# A nanobody against Peptidase C26

The target, Peptidase C26 or possibly one domain of it: MKKPVIGITPSHNTDNDDISARPTYLRAIEAAGGLSILLPLEVSGEDLKQLSKLCDGFLFSGGPDIHPFLLKEETHTQCGNVSMARDTMELSLLKLAVDARKPVLGICRGAQIINVGLGGDIYQDIPSQTETVFPIAHKQPYSCCLPSHHVDVRRDTLLYTIAEGKTEIAVNSSHHQAVRRIAPCLMASGHAPDGIIEALEMPDYPYLLALQWHPEYMWQTDTVSANIFKSFVDACQG

The starting nanobody: QVQLQESGGGLVQPGGSLRLSCAASGTDAMFLYVGWYRQAPGKERELVASINLFDNTDYAESVEGRFTISRDNVKNTLYLQMNSLKPEDTAMYYCRDFYQGSWGQGTQVTVSS

Computed backbone of the complex, before any changes:
């Protein structure tokens, strides 16, 4: 049986211009029955289109902050490192994926860039731009192999199916930016207890799931995390 | 590096129409998030219309229903169709690539009463 090919967006080290992918993504996809390919950043639109045709689906991986100009905003003082090359490539790839109606999985930064590309926006820094009764550590102070807060799961969503009908799941968290206004074609399928959007889906689409947490660190011990990658890879076969 | 060149400005009577064009050149020219600004004498530049790669558009209230932004990705050209022009639309019009921060040199639109 031929494995579906998953195109993964790379991390970009702006100090030395290297691109890479954390093994956690590759291992999660392999365990789910997929075959990974790391996509380059510096390619023409036509070359990216050719590369995208080799892939059965796309994983938009985690990484640094999104450049605030994509939000029509000046850079907030708490904004971290950005990569214009990564922003550009990922927006172009998202267009190609959506036009071809191929499965998309976004993780952490990947969820944010998907939302921004489709017309939404983000908080540049949660602690300075939101008010809550109990501040949740969205950048958890301990290992991402452990969950740190809950997500309320909306019934009758893709995430609800992945969660085997649970309306509350425990997730890890390592981010300071987050989805603020959802793109018109997306819907929220999961929220943290402080109201931060943790999961987005595209209802009139074969498979698009965008998650703010990092299931790639938890899939070996957490059923929901394993189900996320399995459902995504299964969608790439069909 | 993107180079932007506007054209299509001119003198028009109230109620008339103009179509502005902005041609992008350079090896990395791509309209990810682009738009039109205008600047009347003694005023700050203001955003008139914007469009992203997925054709999500946004318009200033003062031009909504009268102006239409569009693009041709094959020609790397951005357009602004301006209908029902008013004297208050008189300004220098600039195209901008929001992401790269590039500006064109502008094209003058004058609506004489």
């Amino acid at each position: 049986m031929k494995k579906p090919v998953i195109g993964i967006t790379p991390s970009h080290n702006t100090d030395n211009d290297d691109i890479s992918a954390r093994p956690t993504y590759l291992r999660a996809i392999e365990a789910a029955g997929g075959l990974s390919i790391l996509l380059p950043l510096e390619v023409s639109g036509e070359d990216l289109k050719q590369l995208s045709k080799l892939c059965d689906g796309f994983l938009f991986s985690g990484g640094p902050d999104i450049h605030p100009f994509l939000l029509k905003e000046e850079t907030h003082t708490q904004c971290g490192n950005v990569s214009m090359a990564r922003d550009t490539m990922e927006l172009s790839l998202l267009k190609l994926a959506v036009d071809a109606r191929k499965p998309v999985l976004g993780i952490c930064r990947g969820a944010q860039i998907i939302n921004v590309g489709l017309g939404g926006d983000i908080y540049q820094d949660i602690p300075s731009q939101t008010e809550t009764v109990f501040p949740i550590a969205h950048k958890q102070p301990y290992s991402c192999c452990l969950p740190s807060h809950h997500v309320d799961v909306r019934r009758d969503t893709l995430l609800y199916t992945i969660a085997e009908g649970k309306t509350e799941i425990a997730v890890n968290s390592s981010h300071h930016q987050a989805v603020r206004r959802i793109a018109p074609c997306l819907m929220a399928s999961g929220h943290a207890p402080d109201g931060i959007i943790e999961a987005l889906e595209m209802p009139d689409y074969p498979y698009l799931l965008a998650l703010q947490w990092h299931p790639e660190y938890m899939w070996q011990t957490d059923t929901v995390s394993a189900n996320i990658f399995k459902s995504f890879v299964d969608a790439c076969q069909g | 590096q993107v180079q932007l060149q506007e054209s299509g400005g001119g003198l028009v009577q109230p109620g008339g129409s103009l179509r502005l064009s902005c041609a992008a050149s350079g090896t990395d020219a791509m309209f990810l998030y682009v738009g039109w600004y205008r600047q009347a004498p003694g005023k700050e530049r203001e955003l008139v219309a914007s469009i992203n790669l997925f054709d999500n558009t946004d318009y200033a209230e003062s031009v909504e229903g009268r102006f239409t932004i569009s693009r041709d990705n094959v020609k790397n050209t951005l357009y602004l169709q301006m209908n029902s022009l008013k004297p208050e639309d008189t300004a220098m019009y600039y195209c901008r690539d929001f992401y790269q921060g590039s500006w064109g040199q502008g094209t003058q639109v004058t609506v004489s009463s």

The site considered here combines helical residues of the target, including F69, L70, T88, L91, K95, G117 and L118, with loop residues H67, K72 and G119. All structures and binding changes come from computational prediction, not experiment. Numbering runs sequentially along each chain, without an antibody scheme.

The starting nanobody, which has no reliable modelled placement on the target, is the current lead at the outset.

## The three binding loops

The first candidate, carrying L32N in CDR1 with L53M and D58W in CDR2, underperforms the current lead in silico. Neither molecule docks convincingly, so contacts cannot explain the difference.

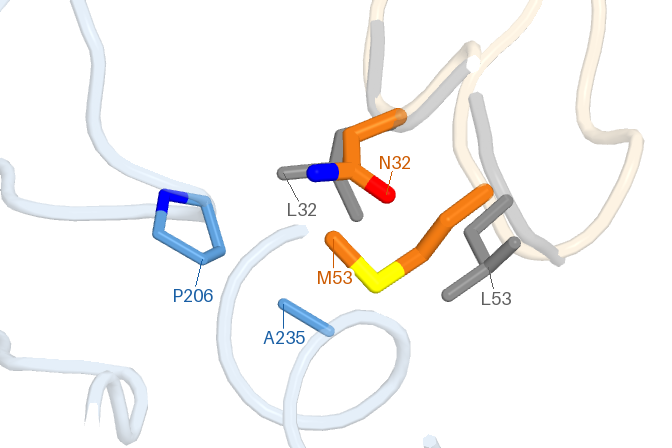
L53M and L32N near target P206 and A235, with the old binder overlaid on the new pose; in the close-ups, old side chains are gray, new ones orange and target residues blue. These views use one predicted model apiece and draw its polar contacts as dashes; some don't hold up in repeat predictions, and the text doesn't count them.

Y33Q, F54G and N56L together also come out behind in the prediction. The set removes aromatic rings from CDR1 and CDR2, and the binder's position remains uncertain.

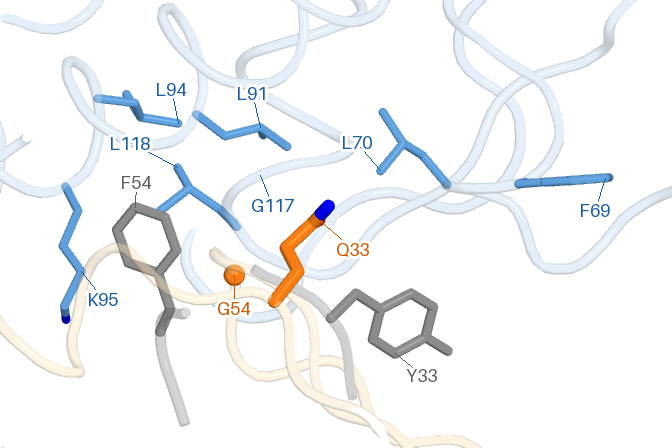
F54G and Y33Q with target F69, L70, L91, L94 and K95.

D58V with Y99D is predicted to weaken binding. An acid leaves CDR2 and another appears in CDR3, but no dependable interface emerges.

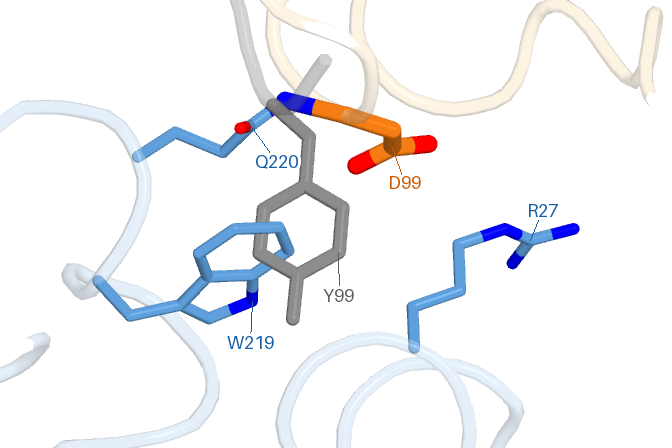
Y99D near target R27, W219 and Q220, with the old binder overlaid on the new pose.

The combination of M30S, D58Q and F98Y is predicted to be harmful. It adds polar groups to CDR1 and CDR3 and neutralizes an acid in CDR2, again without a settled binding mode.

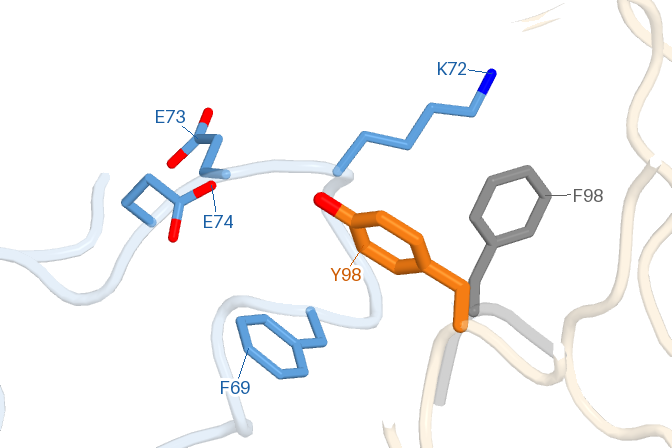
F98Y with target F69, K72, E73 and E74.

A29D in CDR1 with G101D in CDR3 comes out ahead in the prediction and becomes the current lead. The nanobody now takes a defined position, with its D101 against target F69 and its D29 just grazing T88. Neither acid forms a salt bridge. Replacing a flexible glycine may steady CDR3, but the two mutations are not tested separately.

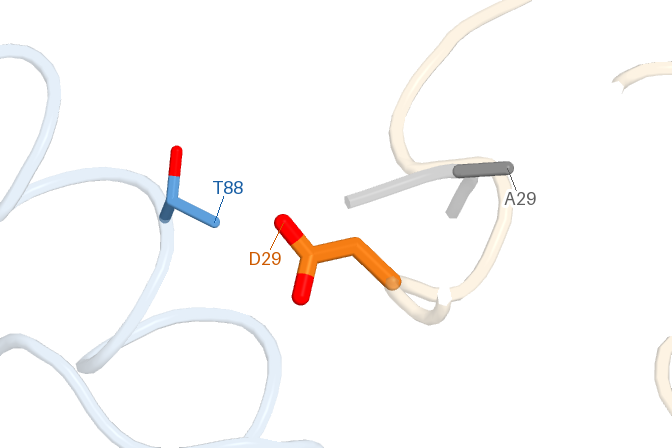
A29D beside target T88, with the old binder overlaid on the new pose.

## Around the target's L70 and K72

Y33T, N52V, L53F and D58S jointly underperform in silico, and the pose becomes uncertain. In the current lead, binder Y33 rests on target L70 and K72 and hydrogen-bonds to the latter, while D58 forms a salt bridge with the same lysine. Binder N52 hydrogen-bonds to the backbone of G117, and L53 lies against K95. Valine cannot replace that hydrogen bond, nor serine that charge, so several losses may add up.

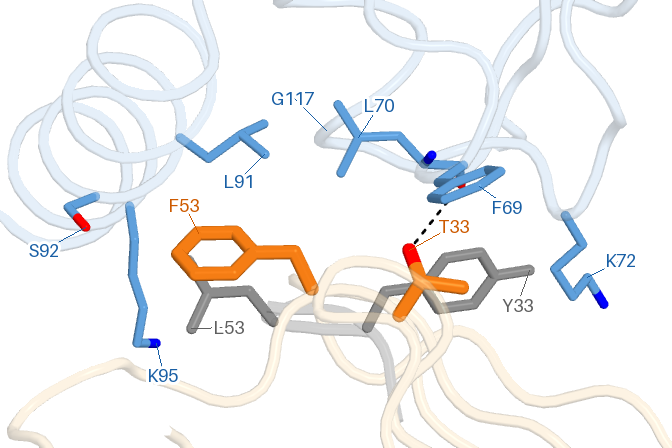
L53F and Y33T with target L70, K72, L91 and K95.

Y33W, F54Y and F98H are predicted to weaken binding sharply, leaving no trustworthy pose. Tryptophan may be too bulky for the place Y33 holds beside target L70 and K72. Binder F54 sits among L94, K95, V98, G117 and L118, a largely nonpolar patch where an added hydroxyl could be costly. Binder F98 only brushes F69, so its contacts say little about histidine.

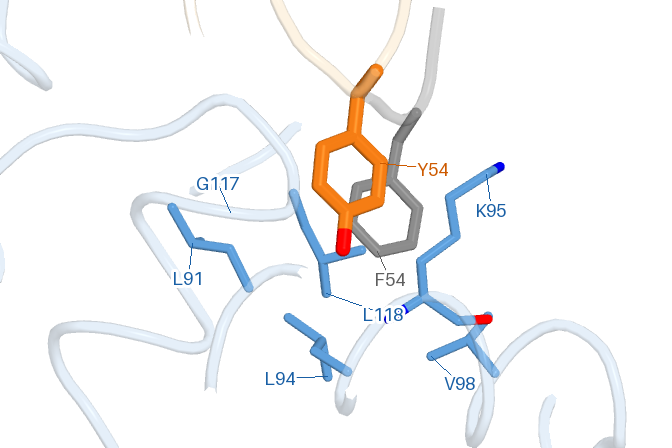
F54Y with target L94, K95, V98, G117 and L118.

With Y33L, D58E and Y99F, the next candidate outperforms the current lead by a wide margin in silico and replaces it. Binder L33 still covers target L70 and K72, without the tyrosine's hydrogen bond. F99 likewise keeps H67, L70, M84 and D87 while giving up hydrogen bonds to D87 and the M84 backbone. Nonpolar fit appears to matter more than those bonds.

The longer E58 forms salt bridges with target R181 as well as K72. Elsewhere, binder N56 gains a hydrogen bond to the L118 backbone, and framework R71 no longer sits close to the like-charged K95. No single mutation can take the credit.

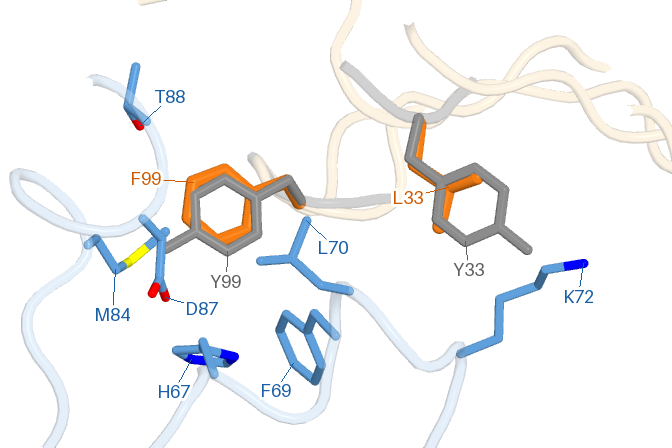
Y99F and Y33L with target H67, L70, K72, M84 and D87.

## From the target's T88 to G119

F54N with E58Y falls far behind in the prediction, and the docking is no longer reliable. Asparagine is a small, polar substitute for the ring lying against target L94, V98 and L118, and tyrosine cannot form the salt bridges to K72 and R181. Either loss could be responsible.

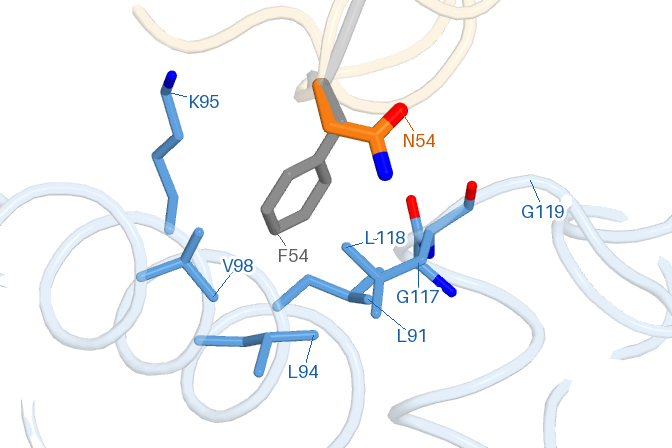
F54N with target L94, K95, V98 and L118, the variant overlaid on the earlier design's pose.

M30P, L32I and N56V are predicted to be harmless but bring no clear gain, so the current lead stays. Binder P30 skims target S92, where methionine had no stable partner, and I32 keeps L91 but loses T88. V56 stays against G119 without asparagine's hydrogen bonds to the L118 and G119 backbone. Binder F54 also loses V98, and E58 loses R181, which suggests that these contacts are dispensable or their loss is offset.

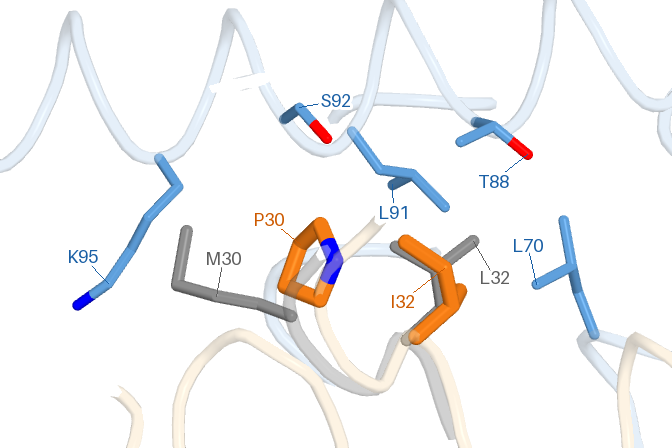
L32I and M30P with target T88, L91, S92 and K95.

A candidate bearing N56L, E58K and F99M underperforms in silico. Binder K58 hydrogen-bonds to the target's G119 backbone, but puts a positive charge beside K72 where a salt bridge had been, a plausible cause of the decline. L56 gives up the backbone hydrogen bonds and reaches P184. M99 exchanges H67 for T88, and binder L32 loses L91.

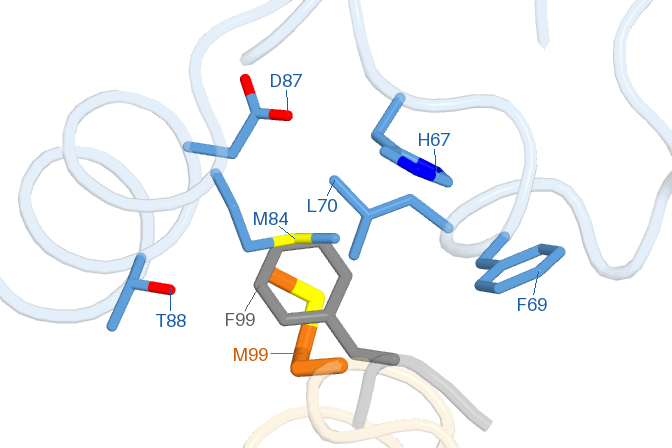
F99M with target H67, L70, M84, D87 and T88.

S50G, L53R and D101G are predicted to be very harmful, and the binding mode dissolves. The glycines remove binder S50's hydrogen bond to target K72 and D101's contact with F69, and may loosen their loops. Arginine replaces a leucine lying on L91 and K95, probably bringing like charges together.

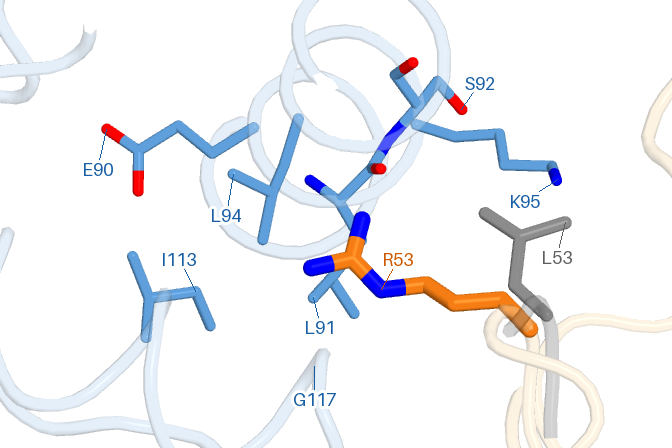
L53R with target E90, L91, L94 and K95, the variant overlaid on the earlier design's pose.

L32I, F54L, N56V and F98I are predicted to strengthen binding, and this candidate becomes the current lead. Binder I32 holds both target T88 and L91. L54 retains L94, K95 and G117 but releases V98 and L118, while V56 lies against L118 and G119 without hydrogen bonds. I98 touches K72, as the phenylalanine did. Framework L47 now meets K72 too, and L53 reaches S92.

L32I and N56V made little difference alongside M30P, so the gain may come from exchanging the phenylalanines for smaller side chains, or from keeping M30.

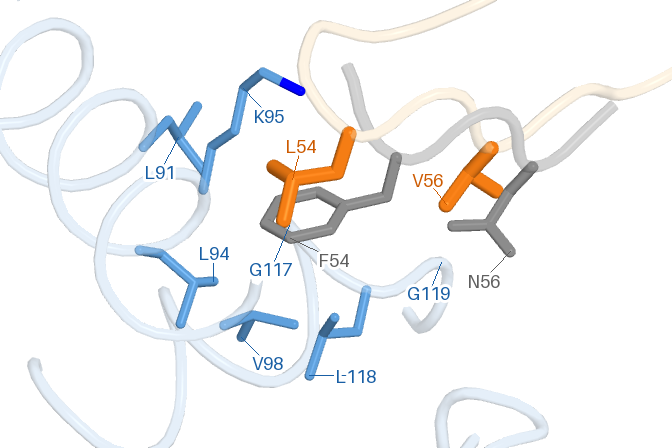
F54L and N56V with target L94, K95, G117, L118 and G119.

M30R, I32S, L33I and I98E come out far behind in the prediction, with no credible pose. Binder M30 lies against target K95 in the current lead, so arginine risks repulsion. Serine offers T88 and L91 less surface than isoleucine, and I33 branches differently from the leucine covering L70 and K72. E98 might have paired with K72, but any such benefit fails to rescue the set.

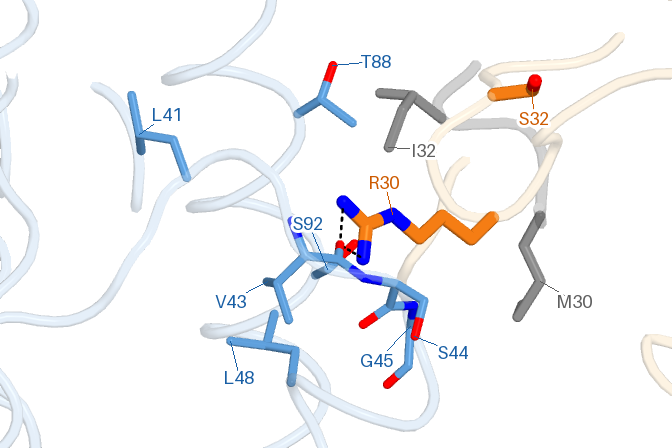
M30R and I32S with target L41, V43, G45, T88 and S92.

## The assembled interface

The best design overall carries A29D, L32I, Y33L, F54L, N56V, D58E, F98I, Y99F and G101D. It far outperforms the start in silico, and its interface is predicted with confidence.

Its sequence: QVQLQESGGGLVQPGGSLRLSCAASGTDDMFILVGWYRQAPGKERELVASINLLDVTEYAESVEGRFTISRDNVKNTLYLQMNSLKPEDTAMYYCRDIFQDSWGQGTQVTVSS

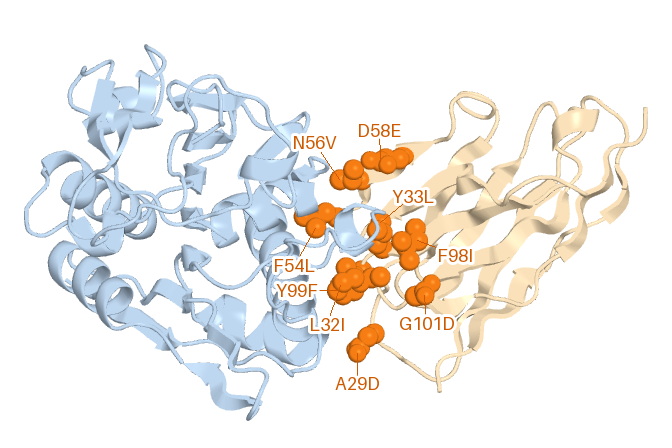
The final complex, with the target pale blue, the binder pale orange and side chains that differ from the start as orange spheres.

The predictions favor a largely nonpolar binder surface with a few well-placed polar groups, although every mutation was judged in combination. Target K72 is a hub: binder L33, L47 and I98 lie against it, S50 hydrogen-bonds to it, and E58 supplies the opposite charge. Nearby, binder F99 covers H67, L70, M84 and D87, and D101 rests on F69.

Along the target's T88 to K95 helix, the predictions favor medium-sized hydrophobic side chains, namely binder M30, I32, L53 and L54. V56 covers L118 and G119, and N52 hydrogen-bonds to the G117 backbone.

They disfavor combinations that remove the acid at binder position 58, put polar side chains at 32 or 54, or bring positive charge toward target K72 or K95. One such charge remains in the final model, framework R71 near K95, and its replacement is untested.